# Designing a minibinder for a LysR-type protein

The surface covered by the binder was largely hydrophobic, formed by helices, loops and an exposed strand edge. It belonged to an HTH LysR-type domain-containing protein from Gammaproteobacteria. All structures and outcomes here were predicted by computer, and none was measured in an experiment.

Target sequence: MHLPPVRQLQYLVALREELHFGKAVRSLNVTQSTLSSGIRELEISLGITLVERTNRSVSFTTAGEKITDRARYVLMQVEDPVTEAKSFTDPLALPLKLGAIPTIASFVMGNFAYALRKANPGLHQHIRENTTANLIAELLDNKLDLALLALPYDVGGLKPA

Starting binder: SARREFLREVAREARDEILRKASELSPAELVALIRSLRDEAGVSSEGVPDEQLLNDPAYTYGAEAAVPGADGESETFRIPARN

The two are predicted to dock like this:
């Protein structure tokens, strides 16, 4: 079985996040030709087209969206051992992955986030906004550390404190 | 673990900040917050008078902070009704 290199998955995810080749290549510290050929090699190895490109924009096919979601998960699993290793020496070394529903996100993006950084100078915070269903799914899949949700909701496998 | 205890403290701090900000809202702002939280929870506020949303515990909603764990533990809180 031929498996794509992790690097090609990194290219795909970076391009999806930026939707702009120039921004993606800067974040990856590679050339545009390297990024473009890496995506093409991935498409060849998978036997499907993932990314479409026009003079003005980059877009993802339906397959590209789905494969990128899976690639994002794979990359997080690769990163987890590295960040977990850091937690044995500093519990604050791990980034805080916080998600909130839109109504609550506006409350926490200002003073709360600022106060948390002041109290914990080495802390990196990743705050994202999403729907309740997606936040619960991400909690259960360990993609979030904390979700701020409204009651009542279907918690799935979560137990209220 | 030290990580889990840290996350629980962050959840409590988030709860406290949300409650603190809610306590500073005007009645109109608090109604807007409650209606938005109900919308996010999928519960209709159509036809409910503002005063019922503010004063009757049956019509108020809380927000929760949830922390994942091996057993699915979470920290929860509510935006208090007036009583």
């Amino acid at each position: 079985m031929h498996l794509p290199p992790v690097r090609q998955l990194q290219y795909l995810v970076a391009l999806r996040e930026e939707l702009h080749f120039g921004k993606a290549v800067r974040s990856l510290n590679v050339t545009q030709s390297t990024l473009s050929s890496g995506i093409r090699e991935l498409e060849i190895s998978l036997g499907i087209t993932l990314v479409e490109r026009t003079n003005r924009s980059v877009s993802f096919t339906t397959a590209g969206e789905k494969i990128t979601d899976r690639a994002r998960y794979v990359l997080m699993q690769v990163e987890d051992p590295v960040t977990e290793a850091k937690s044995f020496t500093d519990p604050l070394a791990l980034p805080l992955k916080l998600g909130a529903i839109p109504t609550i996100a506006s409350f926490v993006m200002g003073n709360f986030a600022y106060a948390l950084r002041k109290a914990n100078p080495g802390l990196h915070q990743h705050i994202r906004e999403n729907t309740t269903a997606n936040l619960i799914a991400e909690l259960l899949d360990n993609k979030l550390d904390l979700a701020l949700l409204a009651l009542p909701y279907d918690v799935g496998g979560l137990k209220p404190a | 673990s030290a990580r889990r205890e840290f996350l629980r403290e962050v959840a409590r701090e988030a709860r406290d900040e949300i409650l603190r900000k809610a306590s500073e809202l005007s009645p109109a702002e608090l109604v807007a917050l409650i209606r938005s939280l109900r919308d996010e929870a999928g519960v209709s506020s159509e036809g409910v008078p503002d005063e019922q949303l503010l004063n009757d515990p049956a019509y108020t909603y809380g927000a929760e902070a949830a922390v994942p764990g091996a057993d699915g533990e979470s920290e929860t809180f509510r935006i208090p009704a007036r009583n």

The 83-residue starting design, the first lead, laid helix 1 across target L92, L116, F112 and F107. Helix 2 covered target I101, T103 and I104, while strand 1 paired with the backbone of target A147 and L149. Each variant was built on the current lead and compared with it. All substitutions are in the binder.

## A65F

A65F, in strand 1, was predicted to be tolerated. Alanine had only grazed target L146, A147 and L148, whereas phenylalanine rested against L148. Binder A41 also reached target A150 and L151. The added hydrophobic contact brought no clear benefit, and the lead was unchanged.

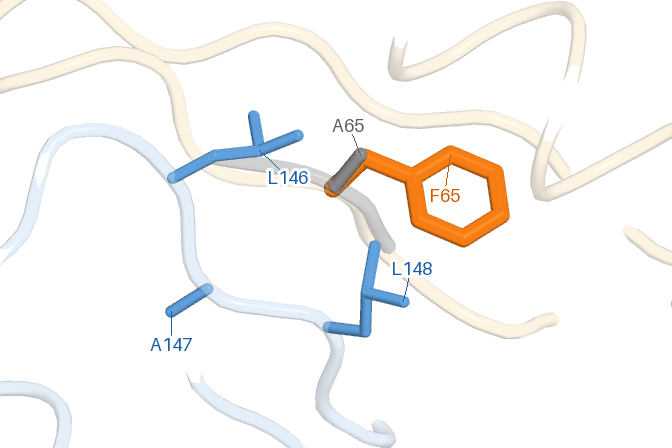
A65F beside target L146, A147 and L148, with the old side chain gray, the new one orange and target residues blue. Only one of the repeated predictions is pictured each time, with dashes for its possible hydrogen bonds; the text goes by what most predictions agree on, which may be fewer bonds.

## F6Y

Predicted affinity fell with F6Y, in helix 1. Phenylalanine had nestled against target L92 and L123, but tyrosine only skimmed the area. Binder R3 and K21 also lost hydrogen bonds to the target backbone. The added hydroxyl probably suited this leucine-rich patch poorly, and F6 was kept.

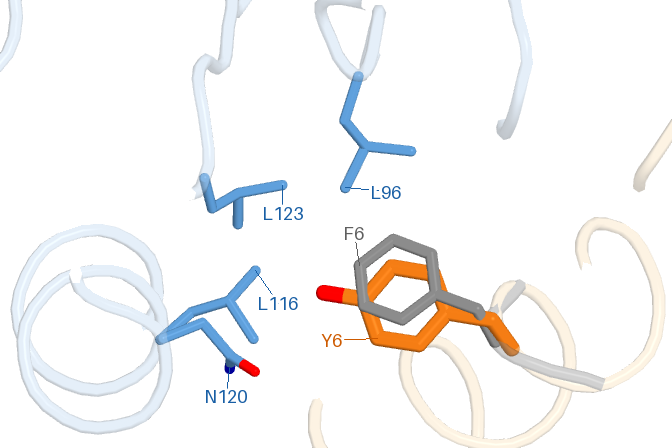
F6Y near target L96, L116, N120 and L123, with the old binder overlaid on the new pose.

## S36W

S36W, in helix 2, was predicted to impair binding. Serine had sat against target T103, and with tryptophan the binder could not be placed reliably. The bulky ring may not have fitted there, so serine stayed.

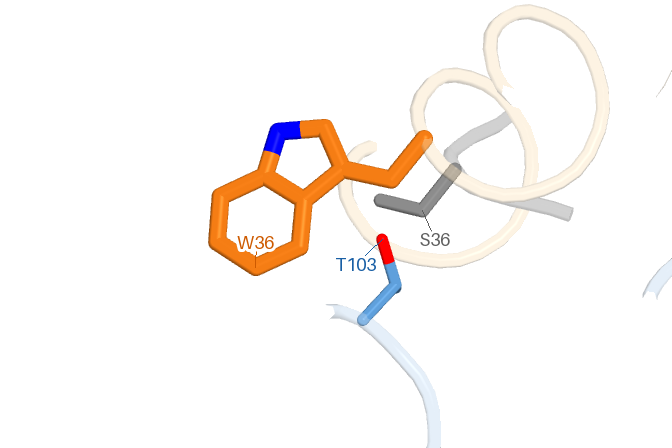
S36W and target T103.

## A66S

A66S, in strand 1, left predicted affinity essentially level. Both residues made the same backbone hydrogen bond with target A147, an interaction that needs no particular side chain. The lead retained alanine.

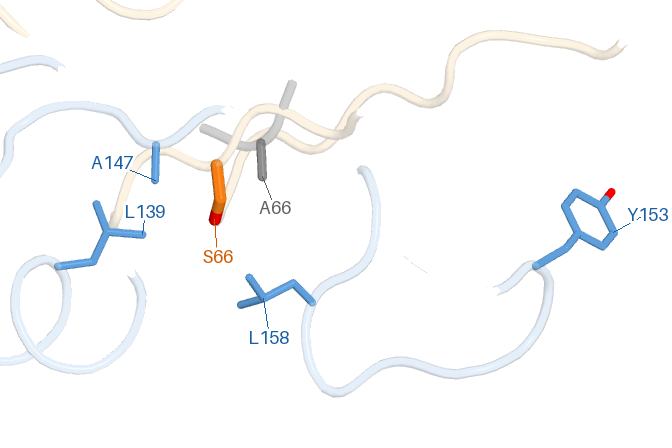
A66S among target L139, A147, Y153 and L158.

## R3Q

R3Q, in helix 1, was predicted to be tolerated. Arginine had formed a salt bridge with target D145 and hydrogen bonds to the backbone of L94 and P95; glutamine made no lasting contact. Binder K21 also lost its hydrogen bond, while I18 and A41 gained contacts with target V108 and A150, respectively. Either those gains compensated or the polar network contributed little. R3 remained.

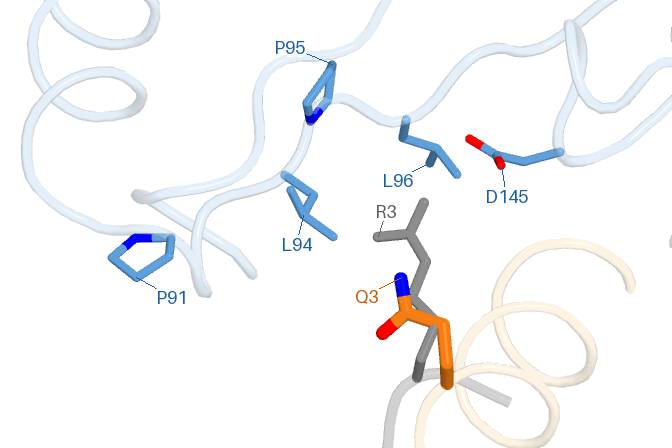
R3Q near target P91, L94, P95 and D145.

## F77D

F77D, in strand 2, was expected to give a weaker binder and was dropped. Neither residue engaged the target consistently, and binder I18 even gained contact with target V108, so the interface did not explain the result. Replacing an aromatic ring with a charge may have disturbed the binder's own fold.

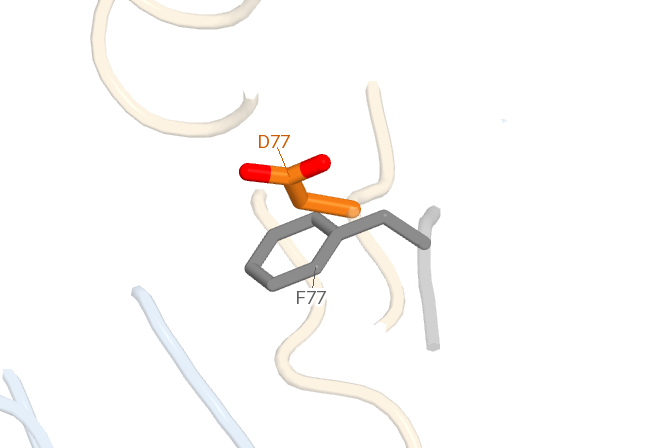
F77D, with no target residue close enough to be drawn.

## L33M

L33M, in helix 2, was predicted to improve binding, and the variant became the current lead. Methionine leaned on target F107 just as leucine had. However, binder E40 now lay against target T103 and formed hydrogen bonds with it, including to its backbone. The flexible, unbranched methionine perhaps let the helix settle more favorably.

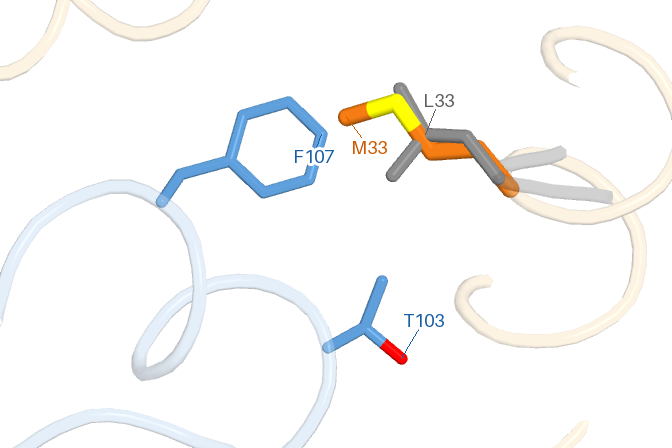
L33M beside target T103 and F107.

## A2G + A22I + S74A

The combination A2G + A22I + S74A ranked worse and was discarded. In helix 1, glycine loosened the contact of position 2 with target P91, and isoleucine lost the faint touch of A22 on target F107. In a loop, A74 just brushed target K159. Glycine tends to destabilize helices, but no single substitution could be blamed.

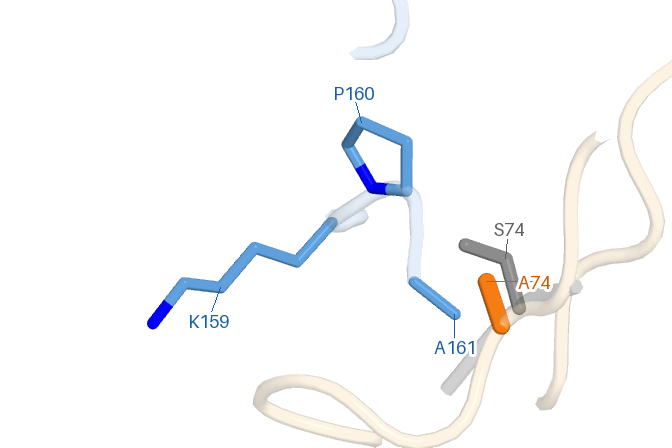
S74A near target K159, P160 and A161.

## E13D

Predicted affinity hardly moved with E13D, in helix 1. Glutamate had been at the fringe of target F112 and L116, and the shorter aspartate made firmer contact with F112. An acidic group presumably had little to offer these hydrophobic residues, and the lead stood.

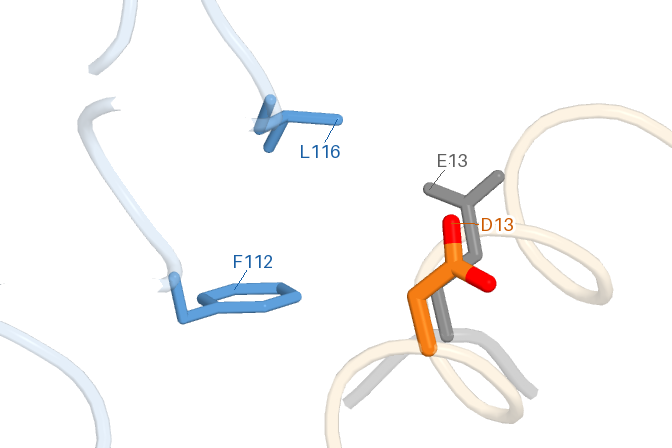
E13D beside target F112 and L116.

## A14W + A66E + V67F

Together, A14W + A66E + V67F were predicted to be damaging. In helix 1, tryptophan kept alanine's contacts with target F112 and L148. E66 lost the strand's backbone hydrogen bond to target A147, and F67, in the following loop, gave up valine's slight contact with target D145 and L146. Disrupted strand pairing was a plausible cause, though the responsible substitution was not isolated. None was kept.

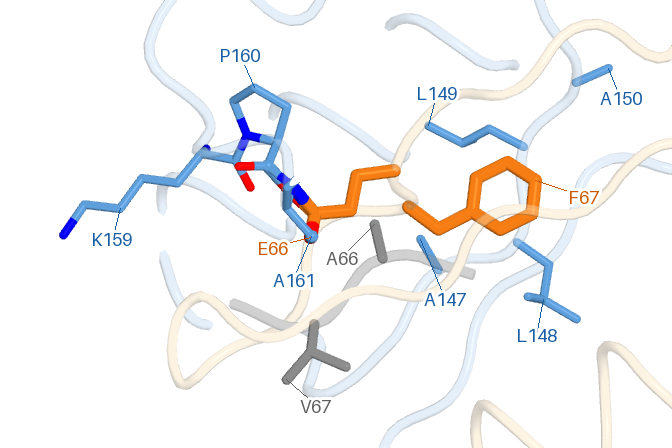
A66E and V67F near target A147, L148, L149 and K159, with the old binder overlaid on the new pose.

## P68N

P68N, in the loop after strand 1, was neutral for predicted binding. Proline had touched target L139 and D145. Asparagine, which has the backbone NH that proline lacks, formed a backbone hydrogen bond with D145 but left L139. Binder E40 also lost contacts with target P102 and T132. Gains and losses apparently balanced, and proline stayed.

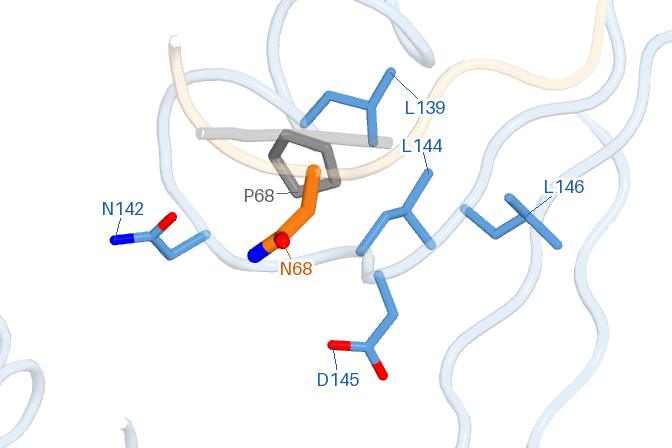
P68N near target L139, L144 and D145.

## E40L

Predicted affinity fell sharply with E40L, in helix 2. Glutamate had lain along target I101, P102 and T103, with hydrogen bonds to T103 and T132. With leucine, no dependable binding pose emerged. Leucine's side chain cannot accept hydrogen bonds, which suggested that the carboxylate helped anchor this helix. E40 was retained.

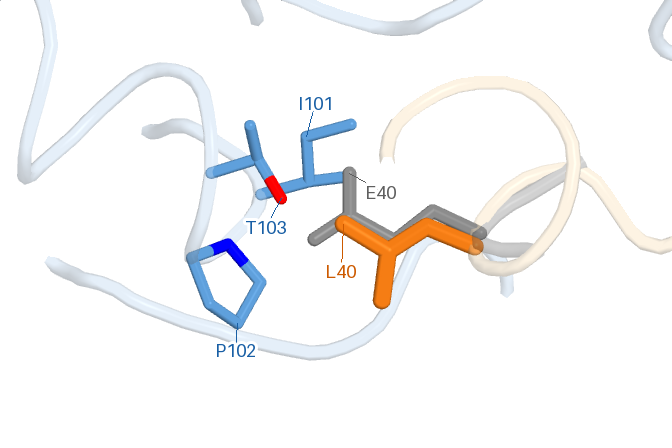
E40L beside target I101, P102 and T103.

## E13R + T60Y + G62R

E13R + T60Y + G62R was predicted to be advantageous, and all three were carried forward. R13 in helix 1 lay against target F112, and Y60 reached target Y153 from a loop where threonine had made no regular contact. In strand 1, R62 met target L151 through packing, where glycine had made a backbone hydrogen bond. Binder F6 and Y61 lost contact with target N120 and P152, respectively. The larger side chains may have covered more hydrophobic surface, but their contributions could not be separated.

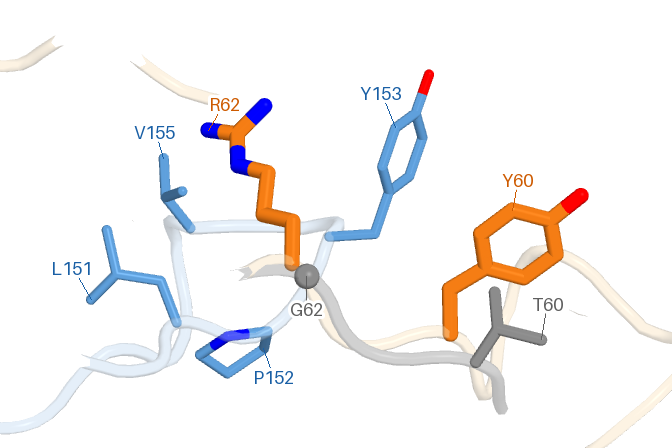
G62R and T60Y near target L151, P152 and Y153.

## Y61A

Predicted affinity rose with Y61A, in strand 1, making this variant the current lead. Tyrosine by then only grazed target I104 and L149, and alanine made no persistent contact. Elsewhere, binder S36 gained a hydrogen bond to target T103, E64 gained one to target Y153, and A41 reached target P152, although E40 shed some contacts. Removing an underused ring probably let its neighbors fit better.

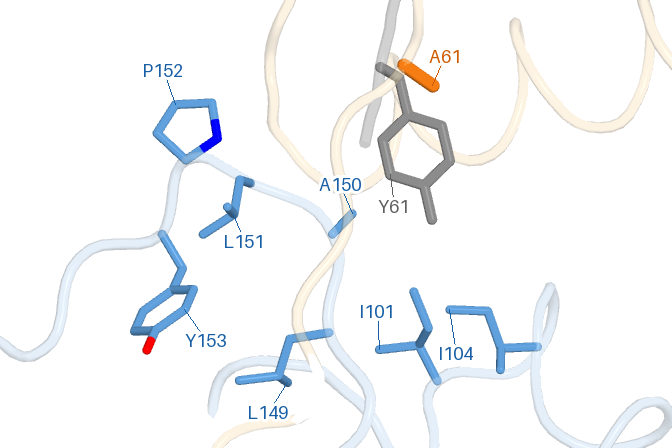
Y61A among target I104, L149, L151, P152 and Y153.

## A65F in a new background

On this lead, A65F was predicted to impair binding and was not adopted. Phenylalanine again settled against target L148, which alanine only brushed, and binder L7 and V67 gained contact with target L146. These contacts did not explain the decline. A substitution's effect evidently could depend on the rest of the design.

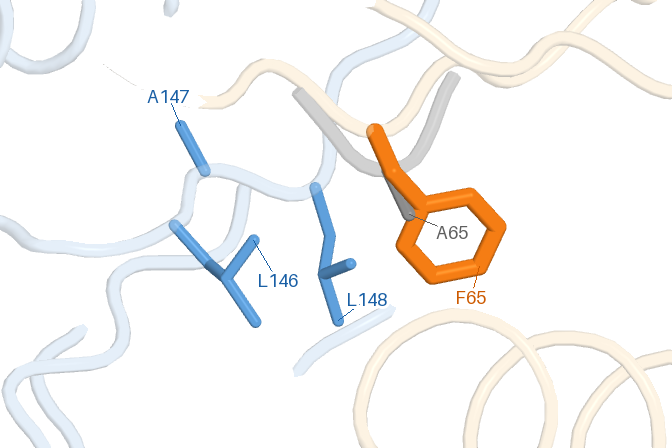
A65F beside target L146, A147 and L148.

## Y59I

Y59I, in the loop before strand 1, ranked worse. Tyrosine had no stable contact with the target, whereas isoleucine reached target A150 and L151, and the binder shifted. E40 regained earlier contacts, but binder S36 and R62 lost hydrogen bonds to target T103 and L151, respectively, and A41 left target P152. The new hydrophobic contact seemingly cost more than it supplied, so Y59 stayed.

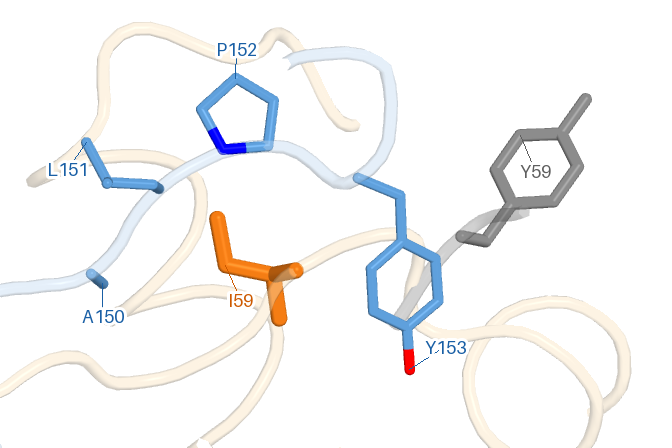
Y59I near target A150, L151, P152 and Y153, with the old binder overlaid on the new pose.

## The final design

The best design carried E13R + L33M + T60Y + Y61A + G62R. It ranked far better than the start, and its interface was predicted with confidence.

Final binder: SARREFLREVARRARDEILRKASELSPAELVAMIRSLRDEAGVSSEGVPDEQLLNDPAYYARAEAAVPGADGESETFRIPARN

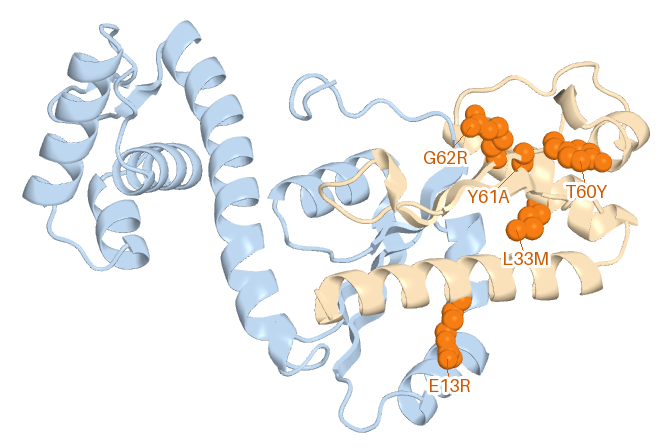
The final complex, with the target pale blue, the binder pale orange and side chains that differ from the start as orange spheres.

## What this target wants

The predictions favored a hydrophobic face on binder helix 1, with F6 against target L92 and L123, and V10, A14 and I18 covering target L116, F112, L148 and F107. On helix 2, they preferred methionine at 33 against target F107, with L37 alongside. Target T103 was best served by polar partners: a small serine at 36 and a glutamate at 40.

Binder positions 62, 64 and 66 paired with the backbone of target L151, L149 and A147, and alanine or serine sufficed at 66. Alanine was favored over tyrosine at 61, while R13, Y60 and R62 were supported only as a group. The salt bridge from binder R3 appeared dispensable.

The predictions argued against a hydroxyl on the ring at 6, tryptophan at 36, isoleucine at 59, phenylalanine at 65 in the final background, aspartate at 77 and, most strongly, leucine at 40. Added hydrophobic contact alone did not ensure better predicted binding.